Biochemist: The target is a bacteriophage head-tail adaptor from Clostridium: MDLNTRIDFIIEKNITDEDGFDISTKEVVYSCWANRKVLSASKEFLSSGTDNYKEVVSFGVRYCPFTSELDSLSYKIKHKGKTYNIIQVDDTSKDFIYFKGENVNGQ

The starting nanobody, numbered sequentially, is: QVQLVESGGGLVRPGGSLRLSCAASGSSIRLDIMGWYRQAPGKQRELVARILYGGGAYYADSVKGRFTISRDNAKNAVYLQMNSLKPEDTAVYYCNAISVRGTIRDYWGQGTQVTVSS

Computed backbone of the complex, before any changes:
């Protein structure tokens, strides 16, 4: 498997600002090389003339103690400015872990 | 309220070793990610090492092979074994912990000074 692109695993954590308000901030927890494979892309025409689309991508990374602890509940994947919600983790291979990520509207 | 308390800092000669300890008190909340950061005078704080609940660890390139992070989940404690210390390792070392259950928040210790000097 060719690991030819960089991805970041991120968390969205809450901190208290100087005024006592809770605010959300993003932190990169781990970065690594990955294989990226588009599994599906769907496009829906909106009445405003803009498209709504969803992209599902498989990110394959090398198995290691750190990547084996990353899960869909707490982590998201960032790749080239897009944030993917992790919707499935496949760790059955023991050489590689596959994270299925979903991105909506290129966000 | 979770409080992180560091210990084990001090003055050591180049090539020496120190072991930093950090323990959480005041709550039994699970600390999923624990780690050590350091900040030298006039520099930005940088990640030194990070360890997940199950023992997965990550190290900055500048310390890889010389420092070892470990944790004791029963004590809510994290440790940093620092070997082959260099003057460039001189900094205040901060313990950091993150709970990823519920609202994701981090906690910081007040820091412990490490000085590597001949």
């Amino acid at each position: 498997m060719d690991l030819n692109t960089r991805i970041d695993f991120i968390i969205e954590k809450n901190i208290t600002d100087e005024d006592g308000f809770d605010i959300s901030t993003k932190e990169v927890v781990y970065s690594c090389w990955a294989n990226r494979k588009v599994l599906s892309a769907s496009k829906e025409f909106l009445s405003s003339g803009t498209d709504n689309y969803k992209e599902v991508v498989s990110f394959g990374v090398r198995y290691c103690p750190f990547t084996s602890e990353l899960d869909s509940l707490s982590y998201k994947i960032k790749h080239k400015g897009k944030t993917y919600n992790i919707i499935q983790v496949d760790d059955t291979s023991k050489d590689f872990i596959y994270f299925k990520g979903e991105n909506v509207n290129g966000q | 309220q979770v409080q992180l308390v560091e210990s084990g800092g001090g003055l050591v000669r180049p090539g020496g070793s120190l072991r930093l300890s950090c323990a959480a008190s005041g709550s039994s909340i699970r600390l999923d990610i624990m780690g050590w950061y350091r900040q030298a005078p006039g520099k930005q704080r940088e990640l030194v090492a990070r360890i997940l609940y199950g023992g997965g660890a990550y190290y900055a390139d500048s310390v890889k092979g010389r420092f070892t992070i470990s944790r004791d989940n029963a004590k809510n404690a994290v440790y940093l074994q620092m070997n082959s210390l260099k003057p460039e390792d001189t900094a205040v070392y901060y313990c950091n912990a993150i709970s990823v259950r519920g609202t994701i928040r981090d906690y910081w210790g007040q820091g412990t000074q490490v000085t590597v000097s001949s």

Structural biologist: All structures and binding changes here are computed, and none is confirmed by measurement.

Biochemist: What does I104H do in the nanobody's CDR3?

Structural biologist: I104 rests against target I11, E12 and K13, and its backbone hydrogen-bonds with N14. The mutant is predicted to bind worse than the starting design, our template. No reliable pose emerges, so lost hydrophobic packing is only a guess at the cause.

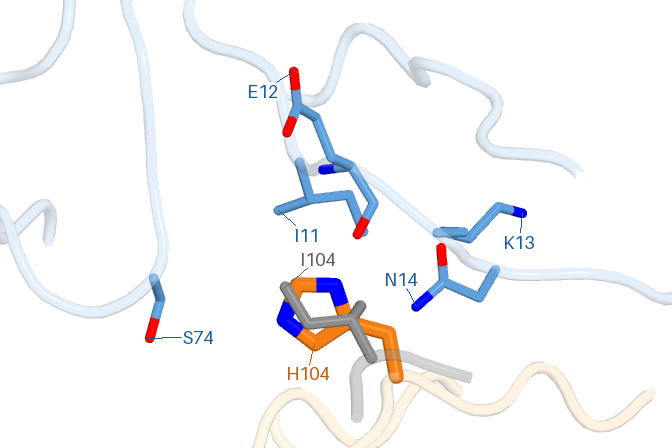
I104H beside target I11, E12, K13 and N14, with the old side chain gray, the new one orange and target residues blue. Only one of the repeated predictions is pictured each time, with dashes for its possible hydrogen bonds; the text follows the consensus of the predictions, so the two can differ.

Biochemist: And L52Y, in CDR2?

Structural biologist: L52 lies against F66 and E69 in a helical part of the target. Tyrosine underperforms in silico. Its placement is uncertain, but the ring may be too bulky here.

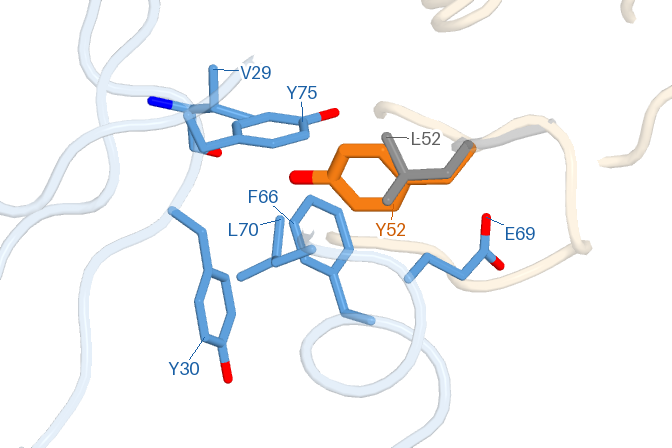
L52Y overlaid on the template's pose, near target F66 and E69.

Biochemist: How about L52W with G54P?

Structural biologist: Beside that same leucine contact, G54 makes a backbone hydrogen bond to target E69. The pair comes out behind in the prediction, with no dependable pose. Tryptophan adds bulk, while proline restricts the backbone and lacks an amide hydrogen; either could be responsible.

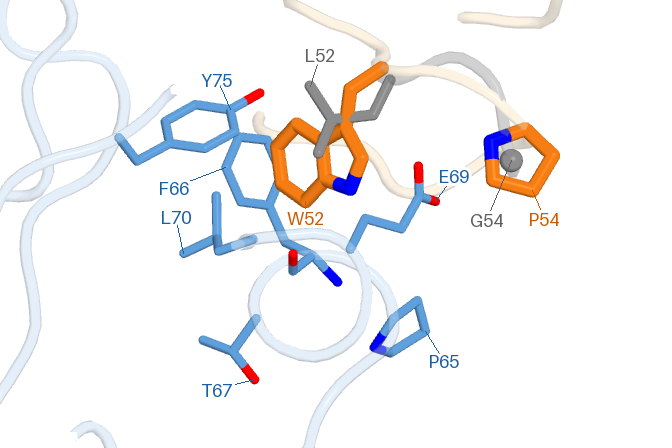
L52W and G54P overlaid on the template's pose, near target F66 and E69.

Biochemist: What if I104H is combined with T103D?

Structural biologist: T103 leans on target N14, and I104 has the packing and backbone bonds I described. This mutant is predicted to bind far better and becomes the template. D103 only grazes N14, and H104 retains just a backbone bond to it, so the contacts don't explain the gain. Since I104H alone loses ground, aspartate makes the difference, at least alongside histidine.

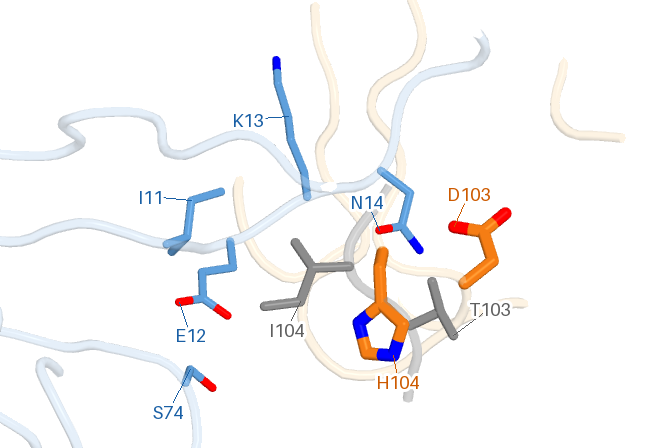
T103D and I104H near target I11, E12, K13 and N14.

Biochemist: What happens with R101D, also in CDR3?

Structural biologist: In this template, R101 forms a salt bridge with D71 and a hydrogen bond with S74, both in a target loop. The mutation is predicted to impair binding. Aspartate keeps the S74 bond but loses the bridge, and its negative charge probably sits poorly near D71.

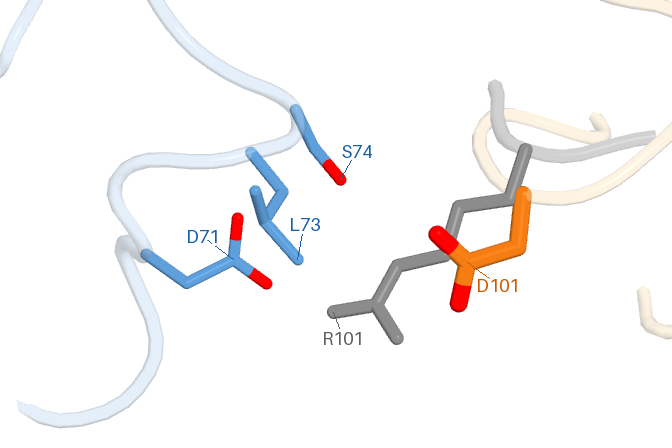
R101D with target D71, L73 and S74.

Biochemist: And reverting with D103T while adding D106E?

Structural biologist: D103 hardly touches target N14. D106, also in CDR3, packs and forms a salt bridge with target K13, close to the like-charged E27. The mutant is predicted to bind much more weakly, and its pose is unresolved. It recreates the unfavorable T103 and H104 pairing, so glutamate's share is unclear.

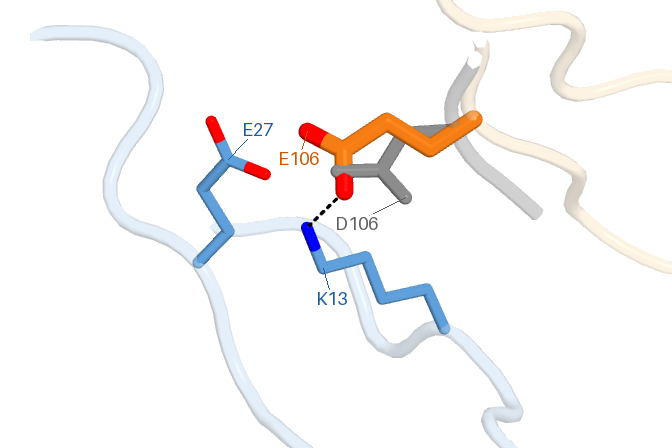
D106E with target K13 and E27.

Biochemist: How does R101Y fare?

Structural biologist: It replaces the arginine linked to target D71 and S74, and is predicted to bind worse. Tyrosine merely brushes L73 and S74; a neutral ring apparently cannot stand in for the charge pair.

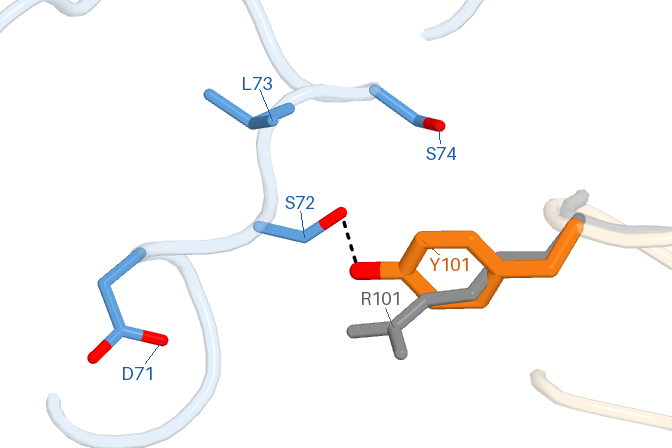
R101Y with target D71, S72, L73 and S74.

Biochemist: What about Y53D with G54K, in CDR2?

Structural biologist: Y53 makes only glancing contact with target E69, while G54 bonds to it through the backbone. Together the mutations are predicted to improve binding, and both enter the template. D53 adds a backbone hydrogen bond to E69; K54 keeps its own and also packs against that glutamate. The extra contacts plausibly help, though neither mutation is tested alone.

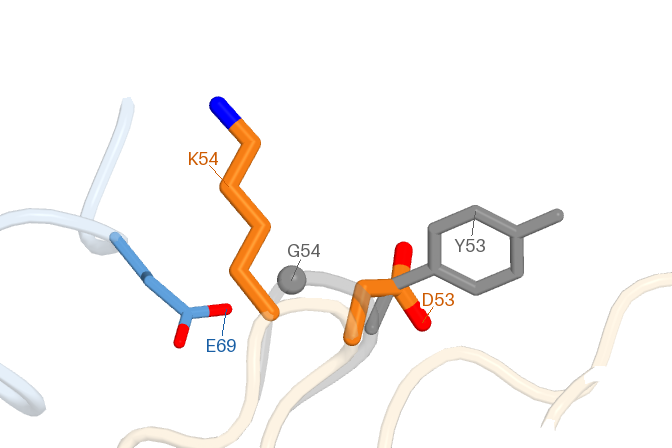
Y53D and G54K with target E69.

Biochemist: And G56R with I98L?

Structural biologist: G56 supplies another CDR2 backbone bond to target E69, and I98 in CDR3 now just skims target I11 and E27. The mutant falls far behind in the prediction. Without a trustworthy pose, I can't apportion blame, although arginine might crowd the loop around E69.

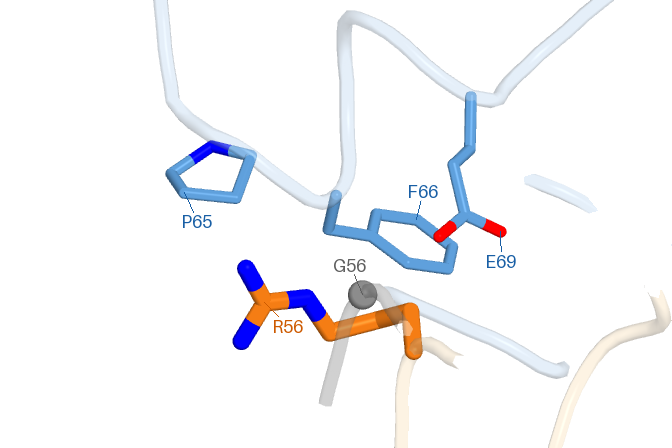
G56R near target P65, F66 and E69.

Biochemist: Suppose K54G is paired with D106E?

Structural biologist: K54 packs on and bonds to target E69, and D106 pairs with target K13. The result is predicted to bind far worse. G54 keeps only the backbone bond, while E106 reproduces aspartate's contacts. Elsewhere, the nanobody's D53 loses its bond to E69, and framework Y37 its bond to target E27. Lysine may help position the loop, but the longer acid could also be at fault.

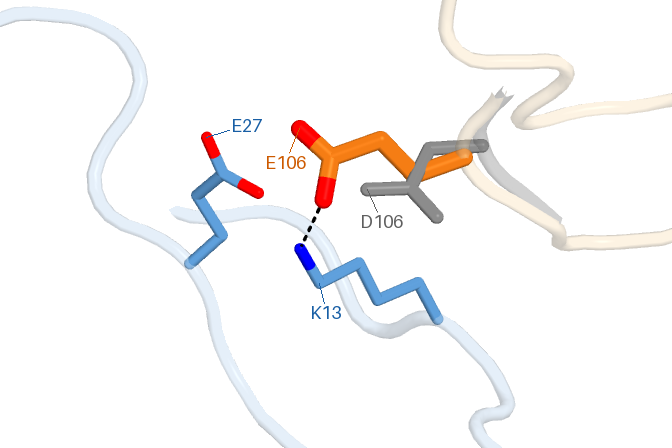
D106E beside target K13 and E27.

Biochemist: What do G55H and G56W do together?

Structural biologist: Both CDR2 glycines hydrogen-bond to target E69 through their backbones. The mutant underperforms badly in silico. Those bonds survive, and W56 packs against target Y30, P65, F66 and E69. However, R50 in CDR2 loses its bond to the target's V29 backbone and its packing on V29 and F66. The added bulk seems to gain contacts at the expense of existing ones.

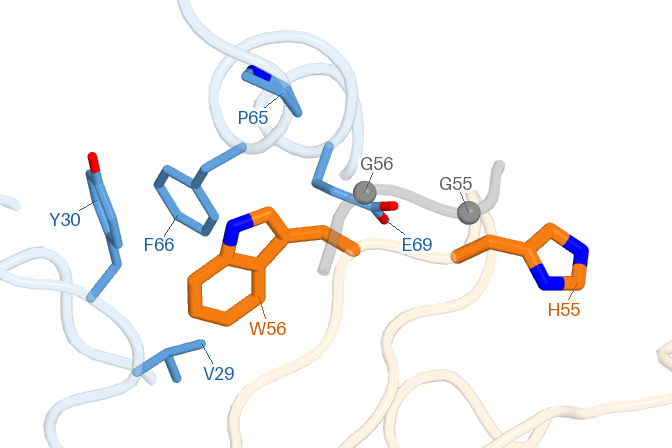
G55H and G56W with target V29, Y30, P65, F66 and E69.

Biochemist: And L52F?

Structural biologist: Leucine still sits against target F66 and E69. Phenylalanine is predicted to bind much more weakly. It touches V29 and F66 instead, while the nanobody's R50 and Y58 both lose F66, and R50 loses its V29 backbone bond. The ring probably displaces its neighbors, which fits the other aromatics tried here.

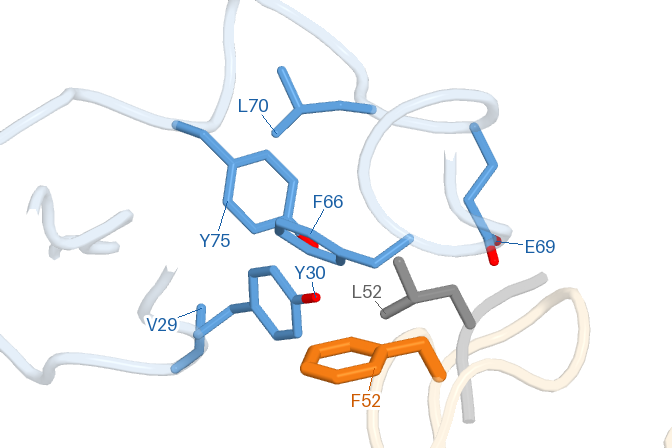
L52F among target V29, Y30, F66 and E69.

Biochemist: What about R105E, in CDR3?

Structural biologist: R105 packs on target N14, hydrogen-bonds to T16 and forms a salt bridge with D22. Reversing its charge is predicted to impair binding severely. Glutamate holds no stable contact with the target, presumably because it is shorter and repelled by D22.

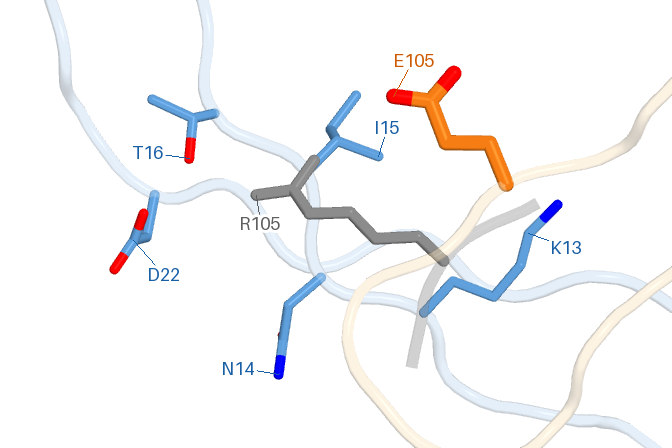
R105E with target N14, T16 and D22.

Biochemist: How do G56N and I98H fare?

Structural biologist: G56 has its backbone bond to target E69, and I98 its faint contact with target I11 and E27. This pair comes out far behind in the prediction. No convincing pose results, so the cause stays open.

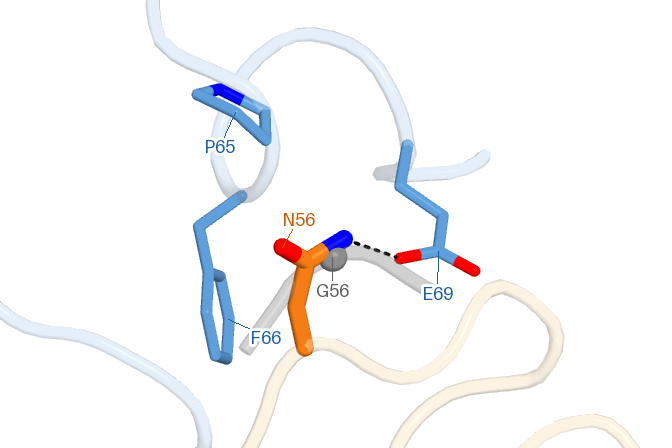
G56N near target P65, F66 and E69.

Biochemist: And R101Y on the template carrying D53 and K54?

Structural biologist: R101 still engages target D71 and S74. Here the mutant is predicted to bind far worse. Tyrosine does hydrogen-bond to D71, but that seems a poor exchange for a salt bridge plus the S74 bond.

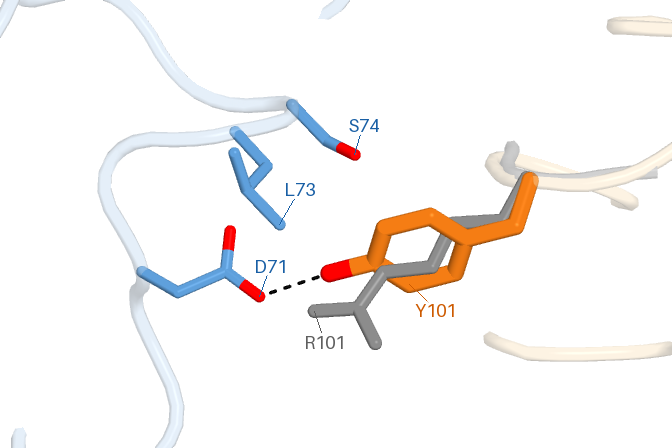
R101Y beside target D71, L73 and S74.

Biochemist: What happens with I33L and G55Y?

Structural biologist: I33, in CDR1, rests on target V29, and G55's backbone bonds to target E69. The mutant underperforms by a wide margin in silico. Y55 keeps that bond, but L33 scarcely reaches V29. The nanobody's R50 also loses its bonds to the V28 and V29 backbone, and Y37 its bond to E27. Either mutation might shift the nanobody along this target strand.

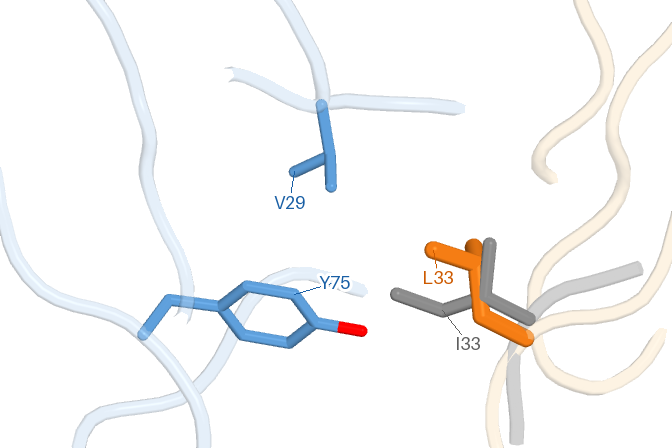
I33L with target V29 and Y75.

Biochemist: And Y58I, in CDR2?

Structural biologist: Y58 lies against the target's aromatic Y30 and F66. Isoleucine is predicted to bind more tightly and joins the template. It keeps both contacts, although framework Y37 loses its bond to target E27. A compact hydrophobic side chain may fit these rings better, but the contacts alone don't account for the gain.

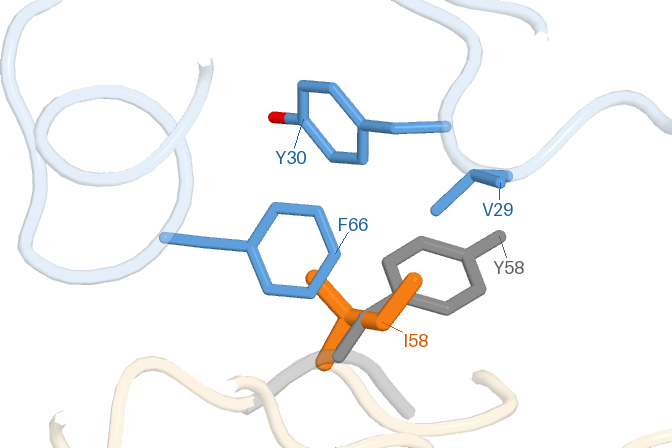
Y58I with target V29, Y30 and F66.

Biochemist: How about G55S with R101L?

Structural biologist: G55 bonds to target E69, and R101 to target D71 and S74. The pair is predicted to bind more weakly. Serine preserves the backbone bond, whereas leucine barely meets L73 and S74. I suspect the missing salt bridge, as with the other R101 replacements, though serine may contribute.

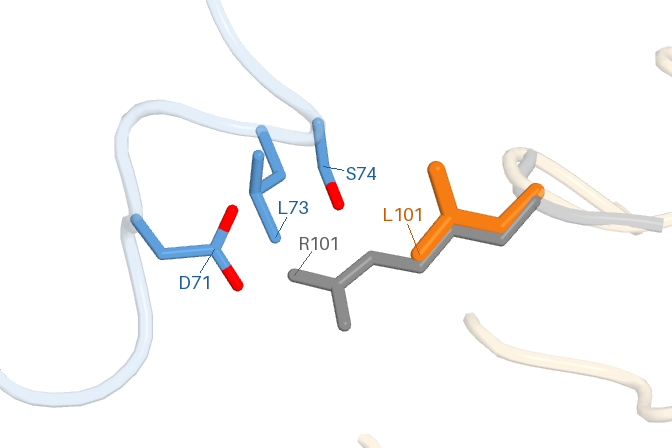
R101L with target D71, L73 and S74.

Biochemist: What do G56S and I58Q do?

Structural biologist: G56 offers its backbone to target E69, and I58 packs on target Y30 and F66. The mutant is predicted to bind far worse. S56 adds hydrogen bonds to E69 and the P65 backbone and packs on F66 and E69, but Q58 loses Y30. The nanobody's I33 and I98 gain packing on target I11, while I33 loses Y75 and R50 loses F66 and its V29 backbone bond. The new polar contacts apparently don't repay the disturbed packing.

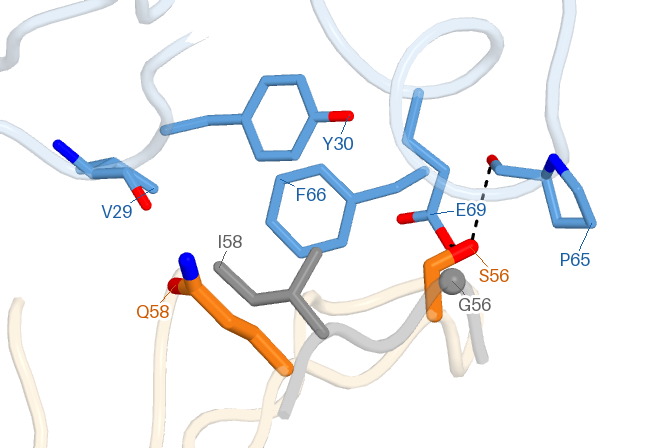
G56S and I58Q with target V29, Y30, P65, F66 and E69.

Biochemist: Which design comes out best overall?

Structural biologist: The one carrying Y53D, G54K, Y58I, T103D and I104H. It has a confidently modelled interface and is predicted to bind far better than the start: QVQLVESGGGLVRPGGSLRLSCAASGSSIRLDIMGWYRQAPGKQRELVARILDKGGAIYADSVKGRFTISRDNAKNAVYLQMNSLKPEDTAVYYCNAISVRGDHRDYWGQGTQVTVSS

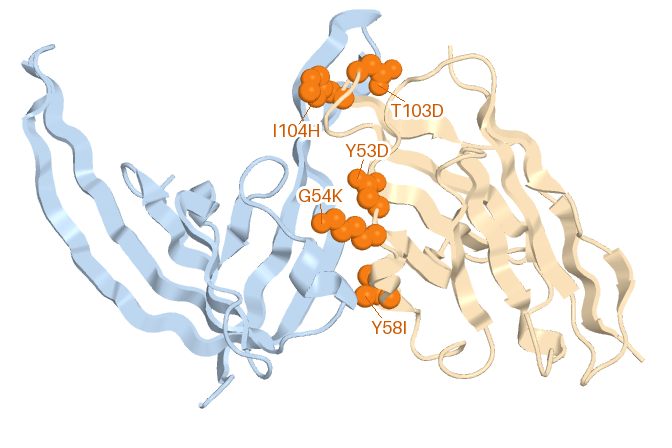
The final complex, with the target pale blue, the nanobody pale orange and the side chains that differ from the start as orange spheres.

Biochemist: So what does this target want from a binder?

Structural biologist: In CDR2, the predictions favor backbone hydrogen bonds from positions 53 to 56 to target E69, with D53 and K54 together and glycines at 55 and 56. They favor aliphatic side chains against target F66: leucine at 52 and isoleucine at 58, which also meets Y30. R50 should keep its salt bridge to target E27 and its bonds to the V28 and V29 backbone, with I33 packing on V29 and Y75.

In CDR3, they favor arginines at 101 and 105, facing target D71 and D22, and aspartate at 106, facing K13. H104 bonds backbone to backbone with target N14 and is favored when accompanied by D103.

They argue against aromatics at 52 and against replacing either CDR3 arginine. Every mutant that alters G55 or G56, or includes D106E, is also predicted to bind worse, though each carries a second mutation. Extra contacts bring no predicted benefit here when R50 loses its hold on the target.